The binder covers a surface of an Nmd3 N-terminal domain-containing protein, from a Candidatus Woesearchaeota archaeon, where a helix lies alongside β-strands. Acidic and basic side chains mingle there with aliphatic and aromatic ones. All structures and effects on binding described here are computed, and none is measured.

Target sequence: MVKSIEGKHIEYYEAILQLREITDEILEFVEKEIKKAQIHVAKIKEVVNGYDFYLADNSFTRQLGRKLQGKFYGEVLLTTSLVGRKKDKDLHRFTVLFRGINYSKGDLVEYRGEKYLVRGLGQEILLQQPETGRKVNVKWKNNREVKKRSS

Starting design, a 94-residue minibinder: QRESERSRRERQERKELAQSAKEELAELRRAGISDENYERFKAIAEELVRTGDFERAARDVKRLARSASPEDARLVLKAFRRIQRRKSFFQLVQ

In silico complex, binder last:
Amino acid sequence: MVKSIEGKHIEYYEAILQLREITDEILEFVEKEIKKAQIHVAKIKEVVNGYDFYLADNSFTRQLGRKLQGKFYGEVLLTTSLVGRKKDKDLHRFTVLFRGINYSKGDLVEYRGEKYLVRGLGQEILLQQPETGRKVNVKWKNNREVKKRSS
Amino acid sequence: QRESERSRRERQERKELAQSAKEELAELRRAGISDENYERFKAIAEELVRTGDFERAARDVKRLARSASPEDARLVLKAFRRIQRRKSFFQLVQ
């Protein structure tokens, strides 16, 4: 049985959730949240390092992006694009990207040629040099410059 | 002839599972899995499509992986995980 969303086609979507560099745990969380909120999923596209979920609800998708960052830590980017016009209004599509990380608090990482320990993961990535105690905050948009090191 | 929604959904799900298994078998061929382990995985996949028993399939795949080369083990475990994920996604989109 296929249910339409109040007269809309099963292909209807308003937002795209892009997941990159994620684990099976993160995927399970996303699936659970979608089921709980009963959000229509128009399709799921597999890409090299992740998945794109085509979702029927902009607000849910934005909120899910924030939940992902809070629970699993990673970069979240929200973009909007103008996709058309209706009569008096522009039509927008939201894309929420979540890109995961492969390090956690206490790991040794390299950032801009220097070695650091990960001291915190929150609104930003807090790094500290073991030898000097010097601290650096890295914004999530720059998270890919932080590379896990095997000691 | 009238058909319950549950029966139709189960048939669709089984058809999707069969397609997923077929595609993963083709991927194993392209990846260069040994003929022996291909046939072993194929047998597991065919039984999974017939029964829907993912717990048994998981046990059988683990047994296969323990007796295979490291590369073949990686390939069959990956193929099985992809079959499981496609089932989960199929249910989510439906």

The starting design meets the target through its fourth helix and the tail that follows. Binder Arg82 forms a salt bridge with target Glu46, and binder Ser88 a hydrogen bond with target Glu31. Binder Arg85 pairs with target Asp24, rests against Leu27 and Tyr51, and hydrogen-bonds to that tyrosine. Binder Phe89 lies against target Glu31, Ile44, Tyr51 and Phe53, binder Leu92 against target Glu31, Lys35 and Val41, and binder Val93 against target Lys43 and Ile44. Each mutant is made from, and compared with, the best design so far, called the template. Changes always refer to the binder.

The mutant S88N/L92S is strongly disfavored by the calculation. It cannot be placed on the target with confidence, so its contacts are unknown. Serine is too small and polar to reproduce the packing of Leu92 against target Val41 and the stem of Lys35, and asparagine may not preserve the hydrogen bond to target Glu31. Either change could be responsible.

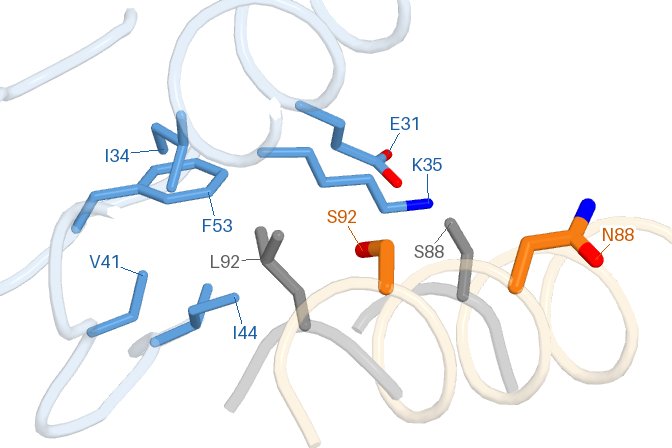
S88N and L92S laid onto the earlier design's pose near target Glu31, Lys35 and Val41, with old side chains gray, new ones orange and target residues blue. Throughout, dashed lines are the polar contacts of just the one model drawn; the text goes by what most predictions agree on, which may be fewer bonds.

The calculation favors E23D/S88R, which becomes the template. Arg88 replaces the serine's hydrogen bond to target Glu31 with a salt bridge, as suits a long, positive side chain facing a carboxylate. Position 23, in the first helix, has no persistent target contact before or after. The salt bridge is therefore the likelier source of the gain, although neither change is tested alone. In this template, binder Phe89 also reaches target Leu27.

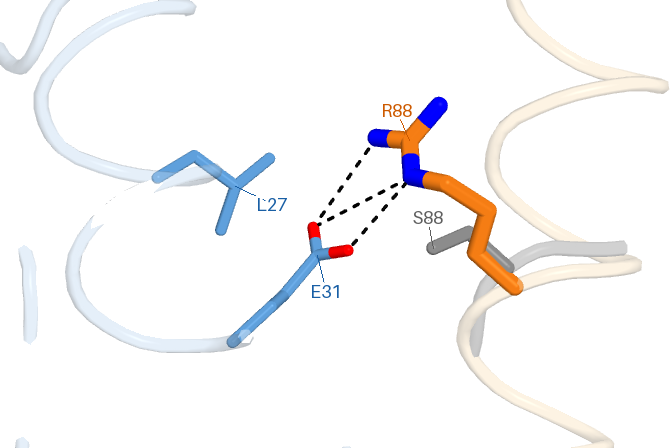
S88R beside target Leu27 and Glu31.

R9W/F89A is heavily disfavored, and no reliable binding geometry emerges. Binder Arg9, in the first helix, has no lasting contact to lose, whereas Phe89 occupies the patch formed by target Leu27, Glu31, Ile44, Tyr51 and Phe53. Alanine would leave most of that surface uncovered. This is the more plausible cause, though the tryptophan may contribute.

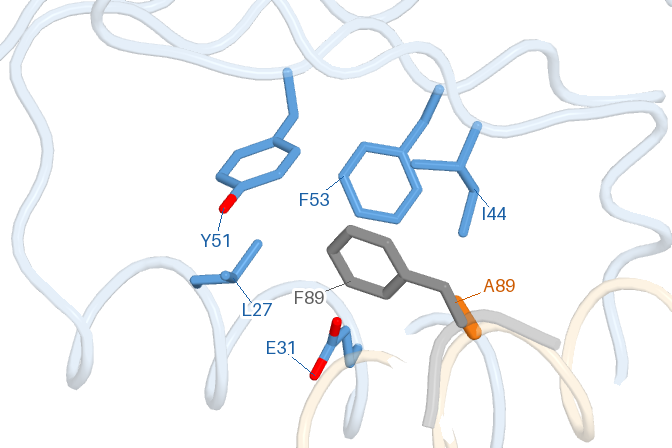
F89A with target Leu27, Glu31, Ile44, Tyr51 and Phe53.

On its own, F89N is disfavored by the calculation. Of the phenylalanine's partners, Asn89 retains only target Ile44. Nearby, binder Arg85 loses its hydrogen bond to target Tyr51 and gains a salt bridge with Glu31. This single change shows that position 89 matters to the prediction, presumably because a small amide cannot cover a largely hydrophobic patch as a phenyl ring does.

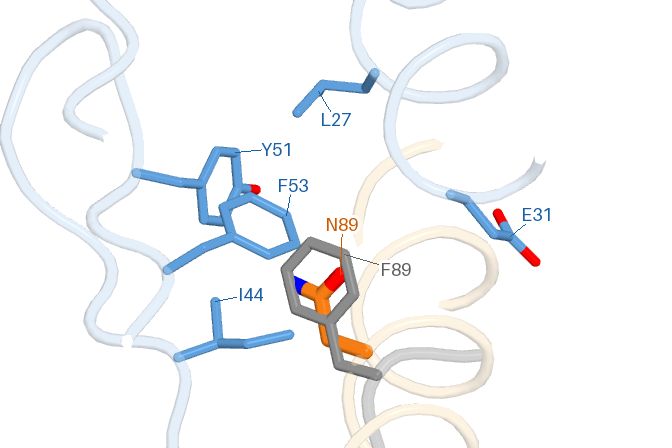
F89N among target Leu27, Glu31, Ile44, Tyr51 and Phe53.

With R82S/R88G, the calculation disfavors the mutant. Ser82 does not reach target Glu46, which the arginine paired with, and Gly88 only grazes target Glu31. The loss of these salt bridges is a reasonable explanation, and glycine may also loosen the fourth helix. How the cost divides between the changes is unresolved.

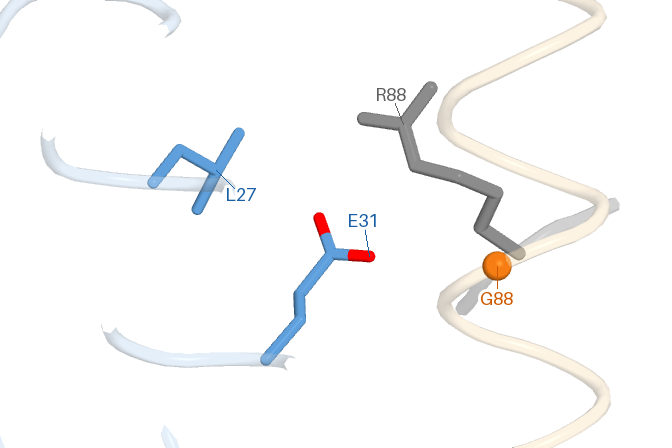
R88G near target Leu27 and Glu31.

R88E/F89L is disfavored relative to the template. Glu88 puts a negative charge next to target Glu31, turning an attraction into a likely repulsion. Leu89 keeps much of the phenylalanine's packing but misses target Leu27, and binder Arg85 no longer hydrogen-bonds to target Tyr51. Both changes have visible drawbacks, so the result does not reveal how well leucine alone would serve.

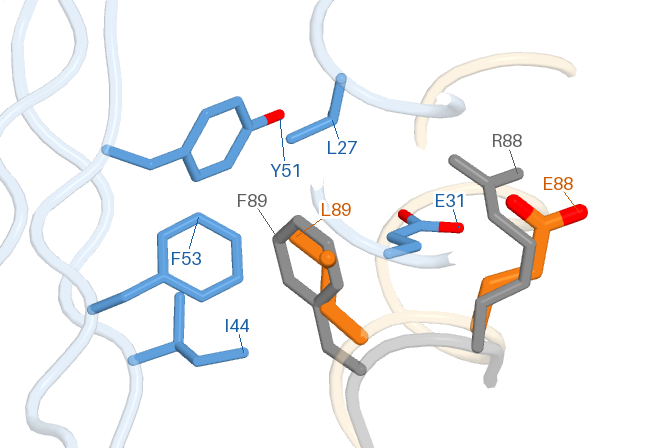
R88E and F89L facing target Leu27, Glu31, Ile44, Tyr51 and Phe53.

The pair E16L/R81K is favored by the calculation and is carried forward in the template. Lys81, in the fourth helix, forms a salt bridge with target Asp24, where the arginine had no stable partner. Binder Arg82 meanwhile lets go of target Glu46, which in this model pairs with binder Arg85. Position 16, in the first helix, stays clear of the target with either side chain. Since the charge pairs are mostly rearranged, the contacts do not clearly explain the gain.

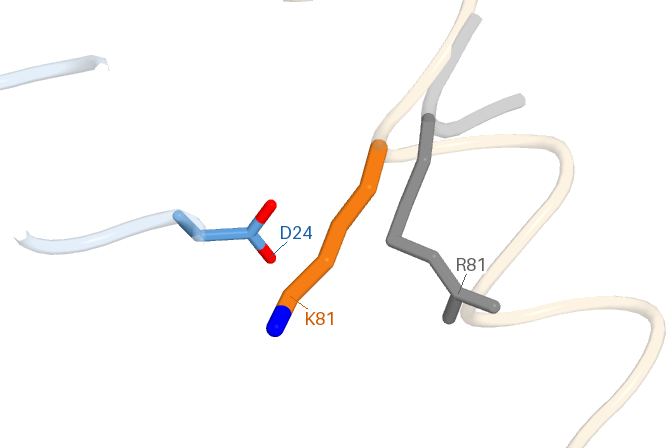
R81K next to target Asp24.

The calculation strongly disfavors R85V/F89S, for which it finds no dependable placement. Valine has neither the reach nor the polar group that lets Arg85 lie along target Leu27 and Tyr51 while bonding to Glu46 and Tyr51. Serine cannot fill the space of Phe89. Shortening both side chains probably strips away the middle of the interface.

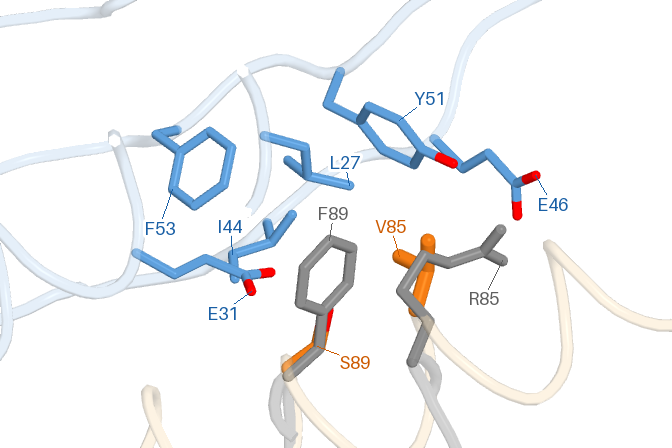
R85V and F89S with target Leu27, Glu31, Ile44, Glu46, Tyr51 and Phe53.

F89N/V93Q is disfavored by a wide margin. Asn89 again holds only target Ile44. In the tail, Gln93 keeps the valine's contacts with target Lys43 and Ile44 and adds a hydrogen bond to the Ile44 backbone. However, binder Arg85 loses its bonds to target Glu46 and Tyr51, and binder Arg88 its salt bridge with target Glu31. The added hydrogen bond evidently cannot offset these losses. The drop exceeds that for F89N alone, but the templates differ, so the glutamine's share is uncertain.

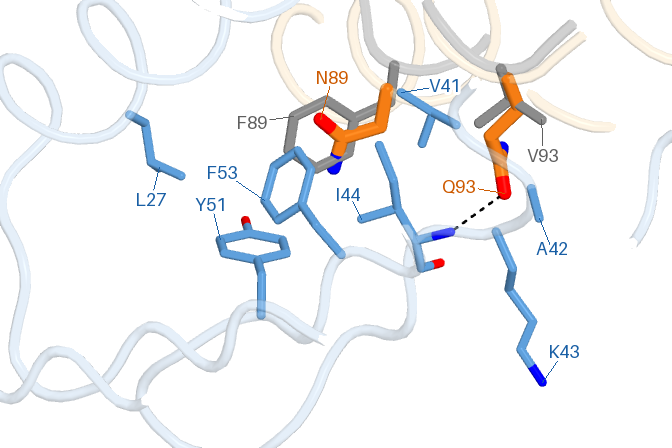
F89N and V93Q near target Leu27, Lys43, Ile44, Tyr51 and Phe53.

For R85E/Q94F, the calculation strongly disfavors the mutant and leaves its position on the target uncertain. Glu85 would bring a negative charge between target Asp24 and Glu46, each of which has paired with the arginine in earlier models. The terminal Gln94 only brushes target Ile10, His40 and Val41. Charge reversal seems the likelier cause, but an effect of the phenylalanine cannot be excluded.

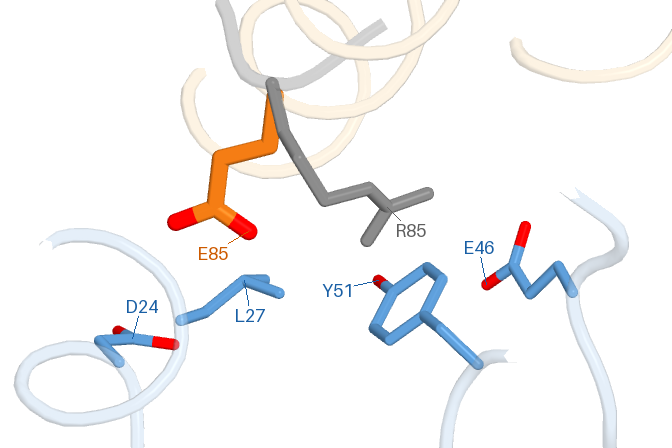
R85E among target Asp24, Leu27, Glu46 and Tyr51.

R86N/F89M is sharply disfavored by the calculation. Asn86 hydrogen-bonds to target Glu46 and Tyr51, whereas the arginine only skims Glu46. Met89 retains the packing on target Leu27, Ile44, Tyr51 and Phe53, losing that on Glu31. These contacts do not account for so large a drop. A flexible methionine may fit less snugly than a rigid ring, and asparagine is a poor helix former, but both ideas remain conjecture.

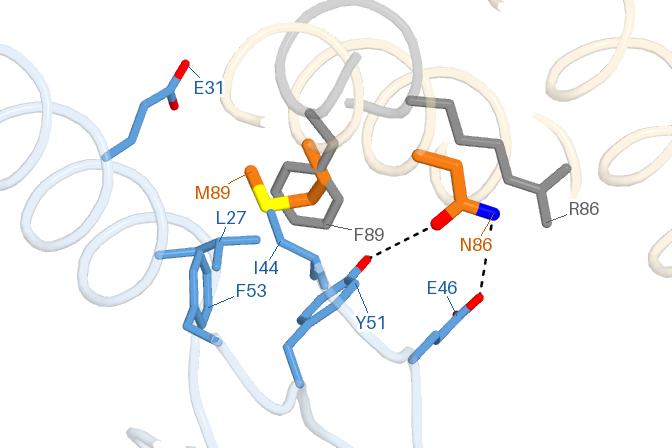
R86N and F89M with target Leu27, Glu31, Ile44, Glu46, Tyr51 and Phe53.

Changing the tail with V93W/Q94M gives a mutant that the calculation greatly disfavors. Trp93 keeps target Ile44 but exchanges Lys43 for Val41, and Met94 loses the glutamine's faint contacts. Binder Leu92 also comes away from target Lys35. The bulkier tail may sit poorly against the target strand and disturb the end of the helix.

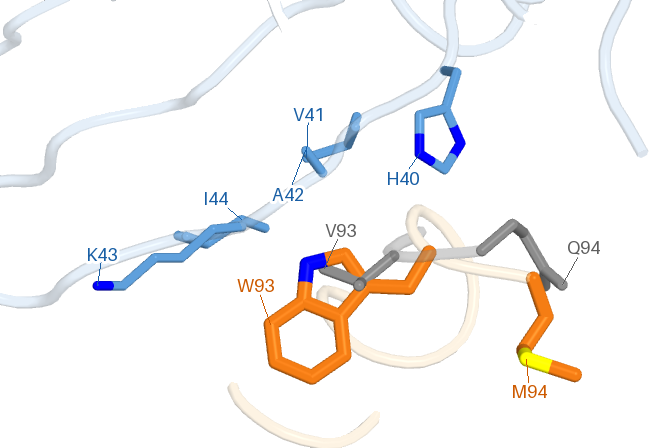
V93W and Q94M along target His40, Val41, Ala42, Lys43 and Ile44.

The calculation is essentially indifferent to R82K, and the template stays as it is. Neither arginine nor lysine makes a sustained target contact here. Keeping the positive charge at an unengaged position would be expected to matter little.

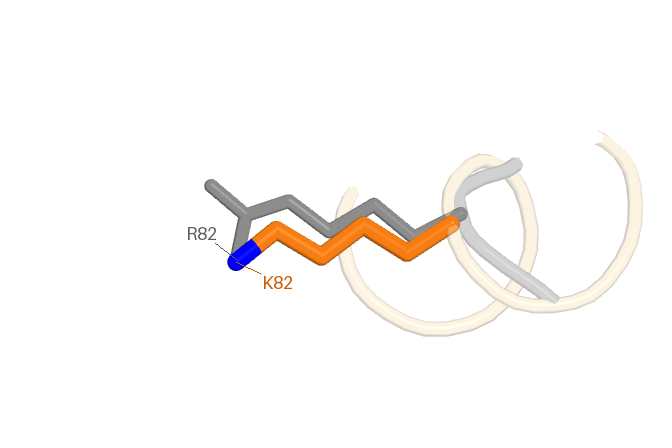
R82K, with no target residue close enough to be drawn.

R88Y/L92F is strongly disfavored, yielding no trustworthy model of the complex. Tyrosine cannot supply the charge that pairs Arg88 with target Glu31. Phenylalanine may be too bulky for the site where Leu92 meets target Glu31, Ile34, Lys35 and Val41. The two effects cannot be separated.

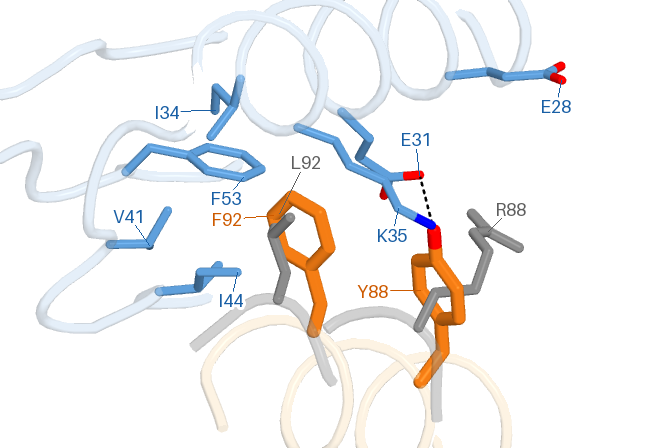
R88Y and L92F near target Glu31, Ile34, Lys35 and Val41.

The single change R86W is favored by the calculation and enters the template. Where the arginine scarcely meets target Glu46, the tryptophan packs against target Lys3, Ile5, Glu46 and Tyr51. Its broad ring suits these nonpolar groups and the aliphatic stems of the charged residues. The binder also shifts and brings its first helix into contact: binder Glu5 pairs with target Lys8, binder Leu16 packs on target Ile5, and binder Asp23 pairs with target Lys3. Binder Arg85 gives up its salt bridge with target Glu46. The gain probably reflects both the ring's packing and this wider interface, which draws on side chains introduced earlier.

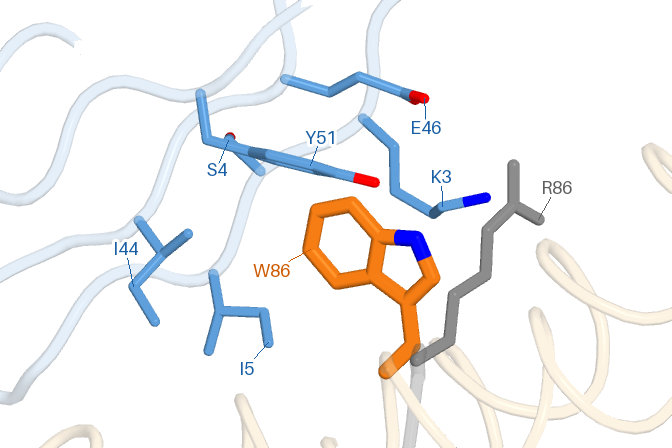
R86W with target Lys3, Ser4, Ile5, Ile44, Glu46 and Tyr51.

This mutant is the best design overall. It carries E16L, E23D, R81K, R86W and S88R, has a confidently modelled interface, and is strongly favored over the starting design by the calculation.

Final design: QRESERSRRERQERKLLAQSAKDELAELRRAGISDENYERFKAIAEELVRTGDFERAARDVKRLARSASPEDARLVLKAFKRIQRWKRFFQLVQ

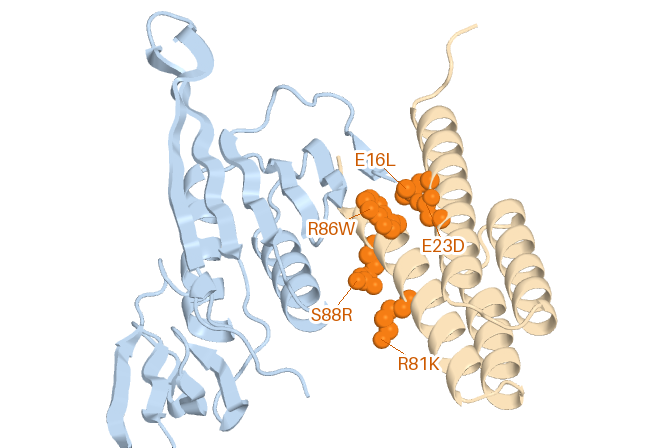
The whole final complex, with the target pale blue, the binder pale orange and side chains that differ from the start as orange spheres.

The predictions favor a binder with an aromatic core on its fourth helix. Phe89 covers target Leu27, Ile44, Tyr51 and Phe53, while Trp86 extends the packing to target Lys3 and Ile5. These positions have the firmest support, since single changes isolate both. Around them, the favored design sets long, positive side chains against the target's acids, with Arg82 at Glu46, Arg85 at Asp24 and Arg88 at Glu31, although the pairings of Arg82 and Arg85 vary between models. Moderately sized aliphatic residues suit binder positions 92 and 93. On the first helix, the final model places acids opposite target Lys3 and Lys8 and a leucine on target Ile5.

The predictions argue against small or polar residues at binder position 89, and no replacement tried there appears in a favored mutant. On the weaker evidence of paired changes, they also discourage acidic or uncharged substitutes for binder Arg85 and Arg88, serine at 92, and bulky aromatics at 92 or 93.